Student: The target is the DUF2799 domain-containing protein from Symbiopectobacterium.

Target sequence: MRFGYVLCLTLVLASCQISQTPSPERSHSLWYNMGLNDAMTGNVVKDNDALVEWSGDTAIDRSHYLRGYQDGQATLCHATQLEEWGKAGKDFPASCDGTENAEQLRQIWQKHAAQNY

Starting minibinder: ESMMFREAKKMRSKIMKLIASGKLSKKAKAKMEMIANLLGMQLESGDLSEQAQENFAQLAMMYERELAKQ

Here is the predicted structure of the unmutated complex.
């Protein structure tokens, strides 16, 4: 019986339907991303005056900025990340100074920073 | 194909050339690096909503203001 190749043709045609999904709205805002970037790059948290100066806009969104900053701290301020920062010769990230484990992280960073010598 | 993404790629390229030129002060370089990083995040997100376009407009204003100080 020679029905096998007929079935393969129908399966190929069924996969031509392109689903038009609306772009999922990402809940990222400029303010969240600014906070995330500041923490991930090791910068001190901005106060309101610094946010106004940086953005050039008095209508700032500090709550989203702080949410992003906290998420960036949670991502960066771990032993493995600070080991890599030390090995890479980067300064200790100021964004980790306010965290619960800052002293332990500074010691880990410093140990590996000395090896770049 | 979004006009915003084309403009974001172009602006990021201009910023990287400006950083590489060595003409920026330490503070200006840090600000330009931040703008480039934020543009990169927008490009990677694929978000084309009106909110994403407004975020790009704000980044473009920040870039223009910093450039004007040079």
């Amino acid at each position: 019986m020679r029905f096998g190749y007929v079935l393969c043709l129908t399966l190929v045609l069924a996969s031509c339907q392109i689903s038009q999904t609306p772009s999922p709205e990402r809940s990222h805002s400029l303010w969240y991303n600014m906070g995330l970037n500041d923490a991930m790059t090791g910068n001190v948290v901005k106060d309101n005056d610094a946010l106004v100066e940086w953005s050039g806009d008095t209508a700032i969104d500090r709550s989203h900025y702080l949410r992003g900053y906290q998420d960036g701290q949670a991502t960066l301020c771990h032993a493995t990340q600070l080991e890599e920062w030390g090995k890479a010769g980067k300064d200790f990230p100021a964004s980790c100074d306010g965290t619960e484990n800052a002293e332990q992280l500074r010691q880990i960073w410093q140990k590996h920073a000395a090896q770049n010598y | 194909e979004s006009m915003m993404f084309r403009e974001a790629k172009k602006m990021r390229s201009k910023i990287m050339k400006l950083i590489a030129s060595g003409k920026l002060s330490k503070k200006a370089k840090a600000k330009m690096e931040m703008i480039a990083n934020l543009l990169g995040m927008q490009l990677e997100s694929g978000d084309l909503s009106e909110q994403a376009q407004e975020n790009f407009a704000q980044l473009a204003m920040m870039y223009e203001r910093e450039l004007a100080k040079q």

All structures and binding effects here are computed predictions rather than measurements. What does M16->K, in the binder's first helix, do?

Tutor: The modelled interaction gets weaker. M16 has no stable contact with the target, and with lysine there the binder cannot be placed reliably. No lost contact explains this, and the starting design remains the current lead.

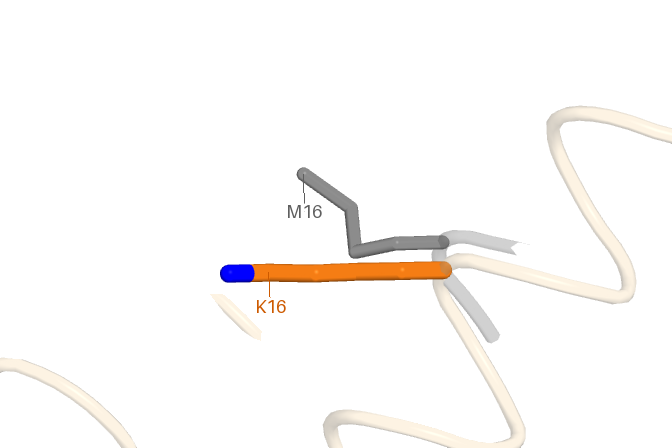
M16->K, with the old side chain gray and the new one orange; target residues, blue in close-ups, are too distant to appear here. In every panel, a dashed line is a polar contact in that particular model; the text counts only contacts that most of the models share.

Student: What about D47->N, in the loop between the binder's second and third helices?

Tutor: This is expected to be a much weaker binder. D47 only grazes target R26, and the asparagine version has no dependable binding arrangement. The substitution keeps the shape but removes a negative charge, so that charge may matter near the target's arginine.

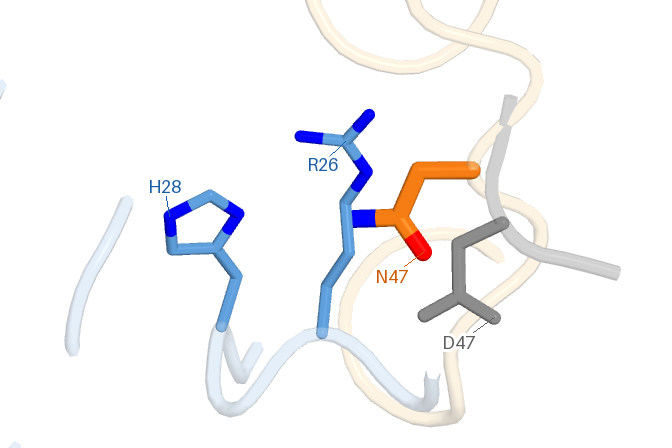
D47->N, with target R26 and H28.

Student: And S45->A, late in the binder's second helix?

Tutor: Predicted binding weakens sharply. S45 makes no persistent target contact, yet with alanine the complex becomes uncertain. The serine hydroxyl might help shape the end of the helix, but the contacts offer no explanation.

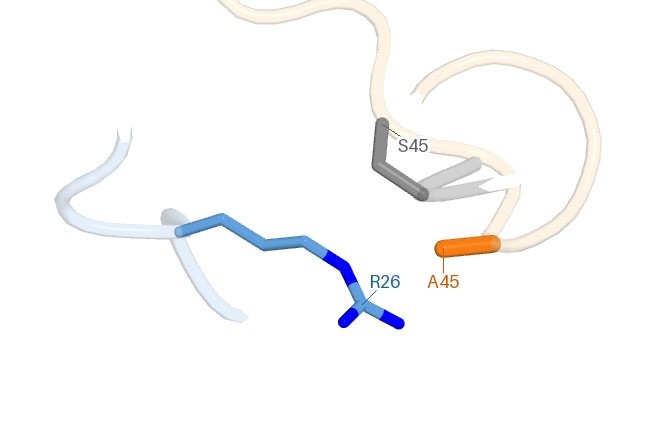
S45->A, with target R26.

Student: How does N55->F, in the binder's third helix, fare?

Tutor: The modelled interaction gets far weaker. N55 rests against target L30, whereas the phenylalanine design finds no convincing position on the target. A neighboring leucine might seem to invite a hydrophobic partner, but a large, rigid ring may not fit here.

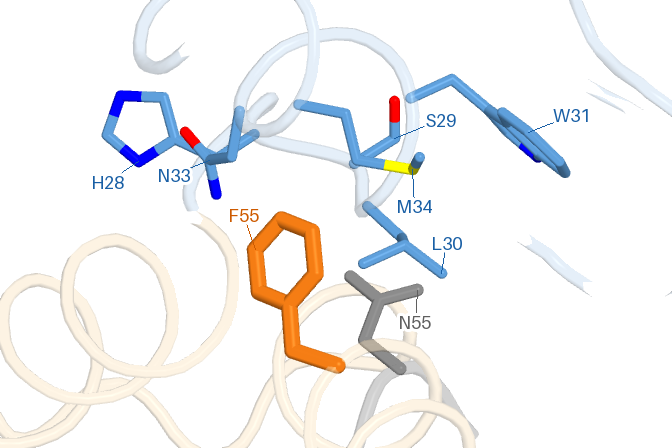
N55->F, with target H28, S29, L30, W31, N33 and M34.

Student: What happens with Q58->K, a turn further along that helix?

Tutor: The design is expected to be a much stronger binder, and it becomes the current lead. Q58 lies against target L30. Lysine keeps that contact, adds packing against target S55 and a hydrogen bond to its backbone, and forms a salt bridge with target D57. The binder also shifts, bringing its M41 against target N37. Lysine plausibly suits this spot because its carbon chain can cover a leucine while its charged tip reaches polar partners.

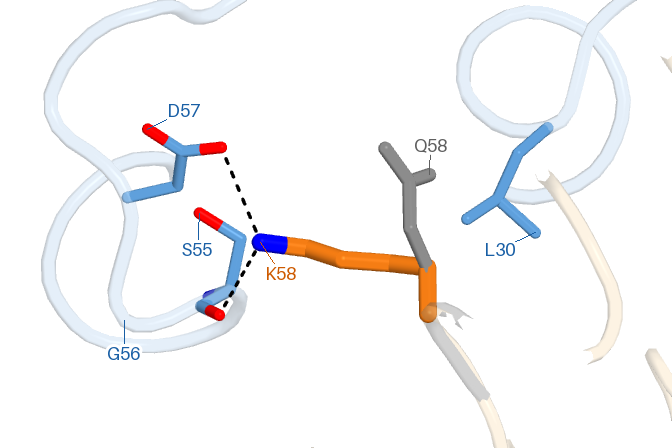
Q58->K, with target L30, S55, G56 and D57.

Student: With K58 carried forward, what does N37->Q do in the binder's second helix?

Tutor: It weakens the modelled interaction. Binder N37 hydrogen-bonds to the target's N37, which happens to share its number. Glutamine hardly touches that partner. It offers the same amide on a chain one carbon longer, which probably puts the group out of register.

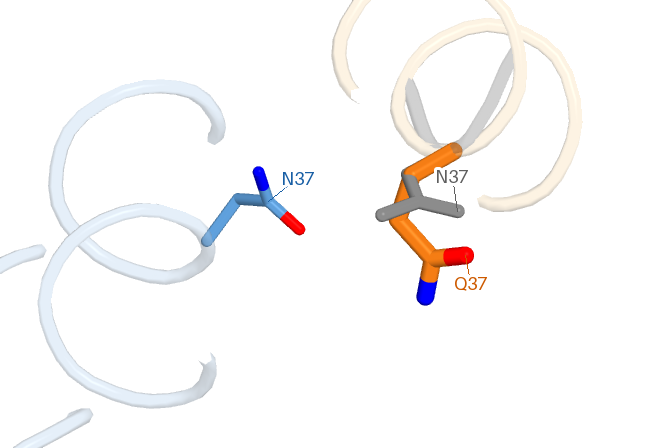
Binder N37->Q, with target N37.

Student: And L38->E, the binder's next residue?

Tutor: Expect a far weaker binder. L38 nestles against target N33, M34 and W54, and with glutamate no reliable complex emerges. The likely cost is burying a charge beside methionine and tryptophan, where it would give up water without finding an opposite charge.

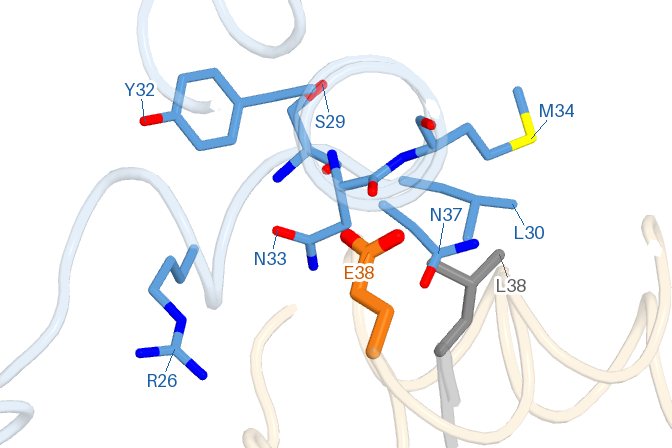
L38->E, with target residues including L30, N33, M34 and N37.

Student: What does the binder substitution N37->V give?

Tutor: A much weaker modelled interaction. Valine's side chain cannot hydrogen-bond and only brushes target N37. Binder M41 also loses its contact with that residue, although binder L38 picks up target L30. The extra hydrophobic contact apparently cannot make up for what is lost around the target's asparagine.

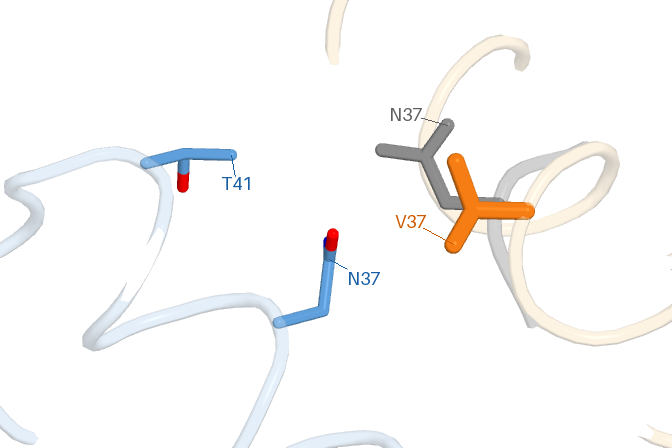
Binder N37->V, with target N37 and T41.

Student: How about E50->V, early in the binder's third helix?

Tutor: Predicted binding is about the same. Neither glutamate nor valine engages the target consistently, which may be why such a different side chain is tolerated. The current lead keeps E50.

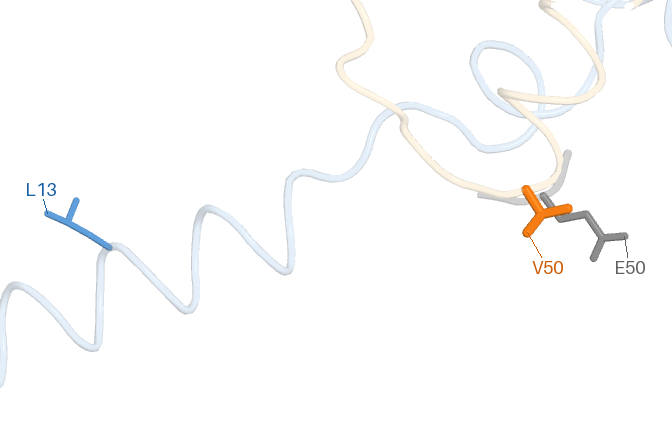
E50->V, with target L13.

Student: What about M41->D, in the binder's second helix?

Tutor: The modelled interaction becomes much weaker. M41 lies across target N33 and N37. Aspartate trades that packing for a salt bridge with target R26, and binder M34 loses its contact with target M34. A short, charged side chain seems unable to replace the surface that methionine covers, even with a charged partner available.

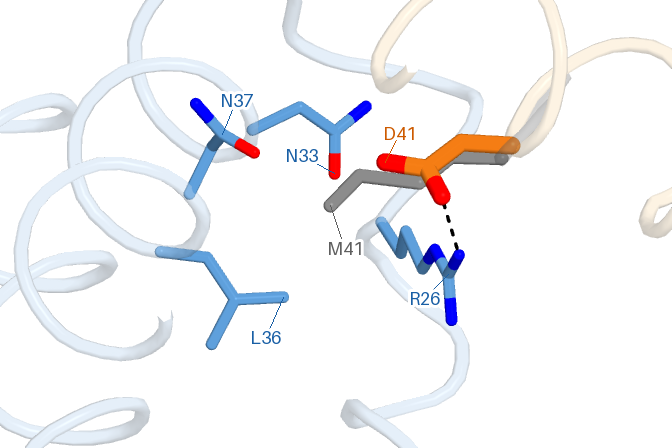
M41->D, with target R26, N33, L36 and N37.

Student: And L48->E, in the binder loop after that helix?

Tutor: The modelled interaction gets stronger, making this the current lead. Neither side chain holds a steady target contact, and the changes appear elsewhere. Binder M41 gains target L36, binder Q42 hydrogen-bonds to target N33, and binder Q51 meets target S29. Meanwhile target W54 loses a backbone hydrogen bond from binder K31 and packing from binder M62. The benefit looks indirect, perhaps through a change in how the loop seats the helices.

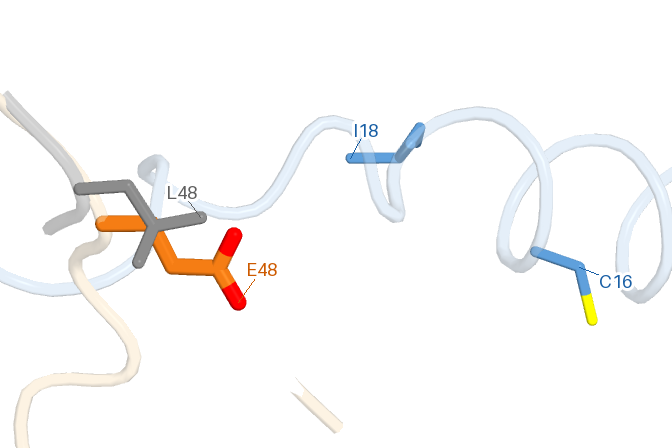
L48->E, with target C16 and I18.

Student: On the binder carrying E48 and K58, what does N55->M do?

Tutor: It leaves expected binding essentially unchanged, so N55 stays. In the current lead, N55 touches target L30 and hydrogen-bonds to the backbone of target H28 and L30. Methionine leans on target N33 instead. Binder L38, D47 and M62 gain contacts with target N37, H28 and L30 respectively, while binder Q42, Q51 and L59 lose theirs with target N33, S29 and L30. These changes seem to balance. Flexible methionine may adapt where phenylalanine cannot, though the two substitutions start from different leads.

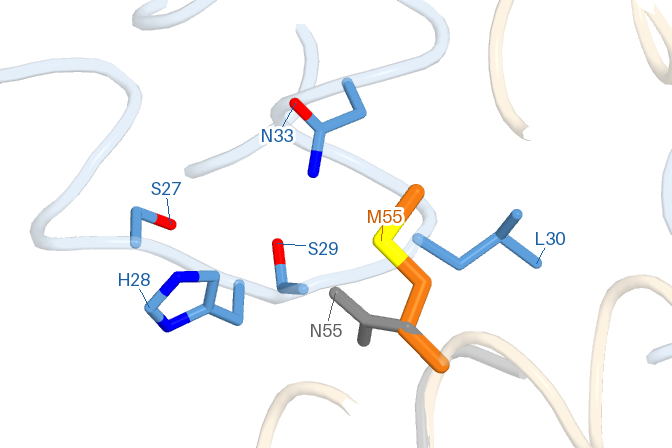
N55->M, with target S27, H28, S29, L30 and N33.

Student: How does the binder fare with N37->H?

Tutor: It is expected to bind far more weakly. Histidine still hydrogen-bonds to target N37 and also presses against it, but binder M41 loses both target L36 and N37. Keeping a hydrogen bond is evidently not enough, and the bulkier ring may disturb the packing one helical turn away.

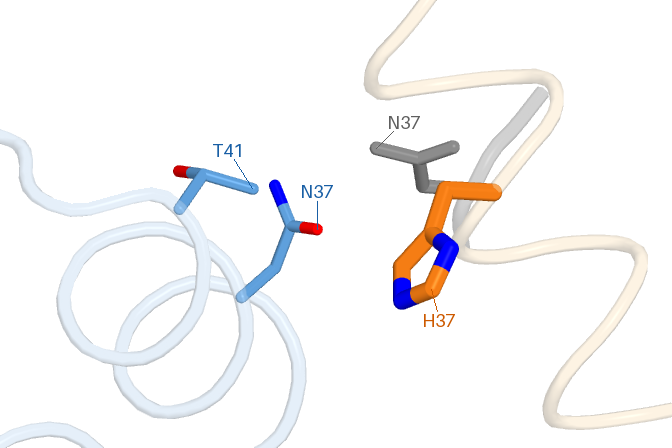
Binder N37->H, with target N37 and T41.

Student: What about K31->T, earlier in the binder's second helix?

Tutor: That weakens the predicted interaction. K31 lies along target W54, which threonine scarcely reaches. Binder M41 also loses target L36, binder Q42 loses its hydrogen bond to target N33, and binder D47 switches its hydrogen bond from target S27 to H28. Lysine's long carbon chain probably covers the tryptophan ring better than a short, branched one.

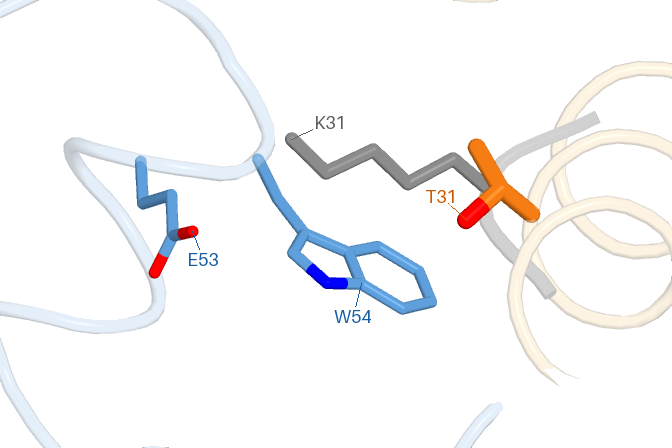
K31->T, with target E53 and W54.

Student: And M61->R, in the binder's third helix?

Tutor: This design is expected to be a stronger binder and takes over as the current lead. Neither methionine nor arginine makes a lasting target contact, so the contacts do not account for the gain. A charged side chain may simply suit an exposed position better, but that is conjecture.

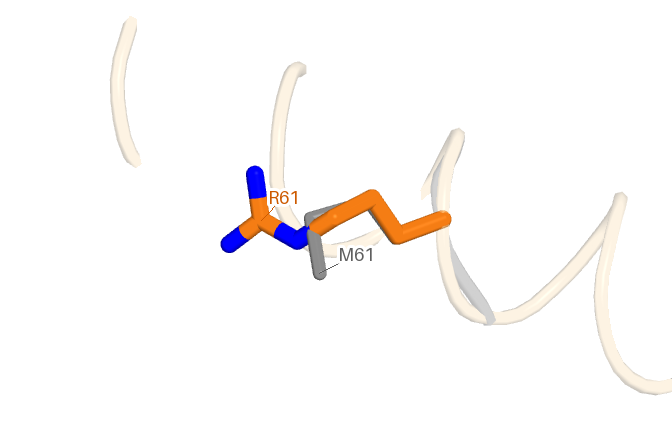
M61->R, with no target residue near enough to draw.

Student: With E48, K58 and R61 in the binder, what does N37->Q do now?

Tutor: The modelled interaction gets much weaker. Binder N37 now both hydrogen-bonds to and sits against target N37, while glutamine makes only glancing contact. Together with valine and histidine, this suggests that the position needs asparagine's particular combination of size and polarity.

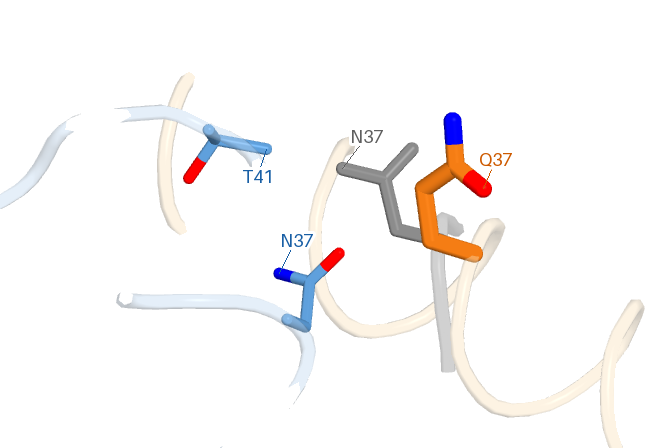
Binder N37->Q, with target N37 and T41.

Student: What does K58->R do in the binder's third helix?

Tutor: Predicted strength holds about level, and K58 stays. In this lead, lysine touches target L30 but no longer shows its earlier salt bridge. Arginine keeps the L30 contact and pairs with target D57. That pairing brings no clear benefit, possibly because water competes for exposed charges.

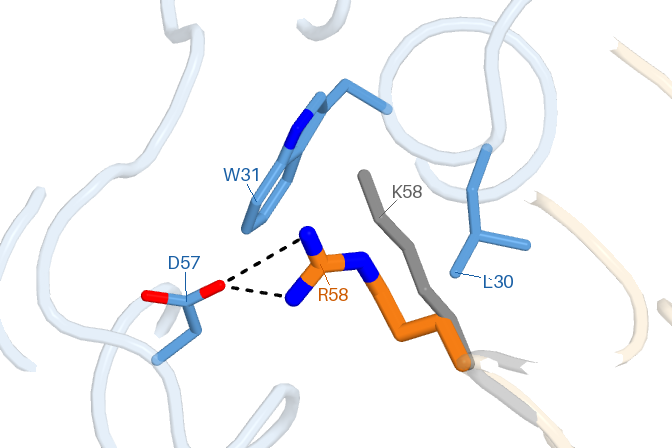
K58->R, with target L30, W31 and D57.

Student: And A30->K, in the binder's second helix?

Tutor: The modelled interaction is much the same, so A30 is retained. Both alanine and lysine contact target W54. Perhaps the part nearest the backbone supplies the useful packing, and the extra length adds little.

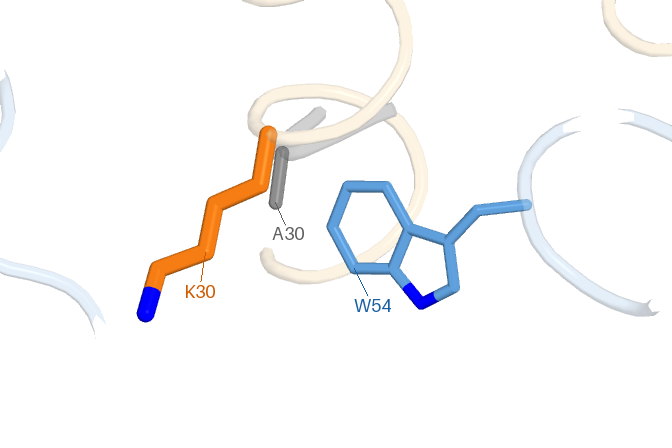
A30->K, with target W54.

Student: Which design comes out best overall?

Tutor: The one carrying L48->E, Q58->K and M61->R. It is expected to be a much stronger binder than the starting design, and its interface is predicted with confidence.

Its sequence: ESMMFREAKKMRSKIMKLIASGKLSKKAKAKMEMIANLLGMQLESGDESEQAQENFAKLARMYERELAKQ

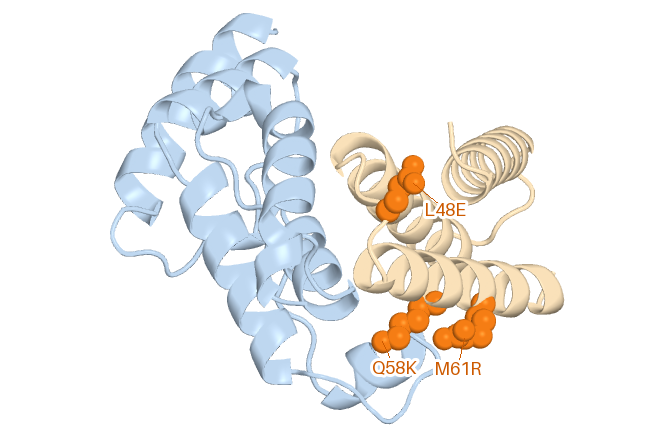
The whole final complex, with the target pale blue, the binder pale orange and the side chains changed from the start as orange spheres.

Student: So what does this target want from a binder?

Tutor: The predictions favor two helices covering target L30, M34 and W54 with nonpolar surface. Binder A30, K31 and M34 meet target W54, binder M34 and L38 meet target M34, and binder L38, N55, K58 and L59 gather around target L30. Binder M41 spans target N33, L36 and N37. Long side chains look useful at binder positions 31 and 41, and hydrophobic ones at 38 and 41.

Around that patch, they favor well-fitted polar groups, especially asparagine at binder 37 facing target N37. Binder Q42 and D47 hydrogen-bond to target N33 and S27, binder N55 and R65 bond to the target's backbone, and binder K27 and K31 pair with target E53. Lysine or arginine serves at binder 58. Away from direct contact, binder E48 and R61 are favored for less certain reasons.

The predictions argue against acidic residues at binder 38 or 41, glutamine, valine or histidine at 37, phenylalanine at 55 and threonine at 31. They also favor keeping binder M16, S45 and D47, since a residue with little target contact is not necessarily free to change.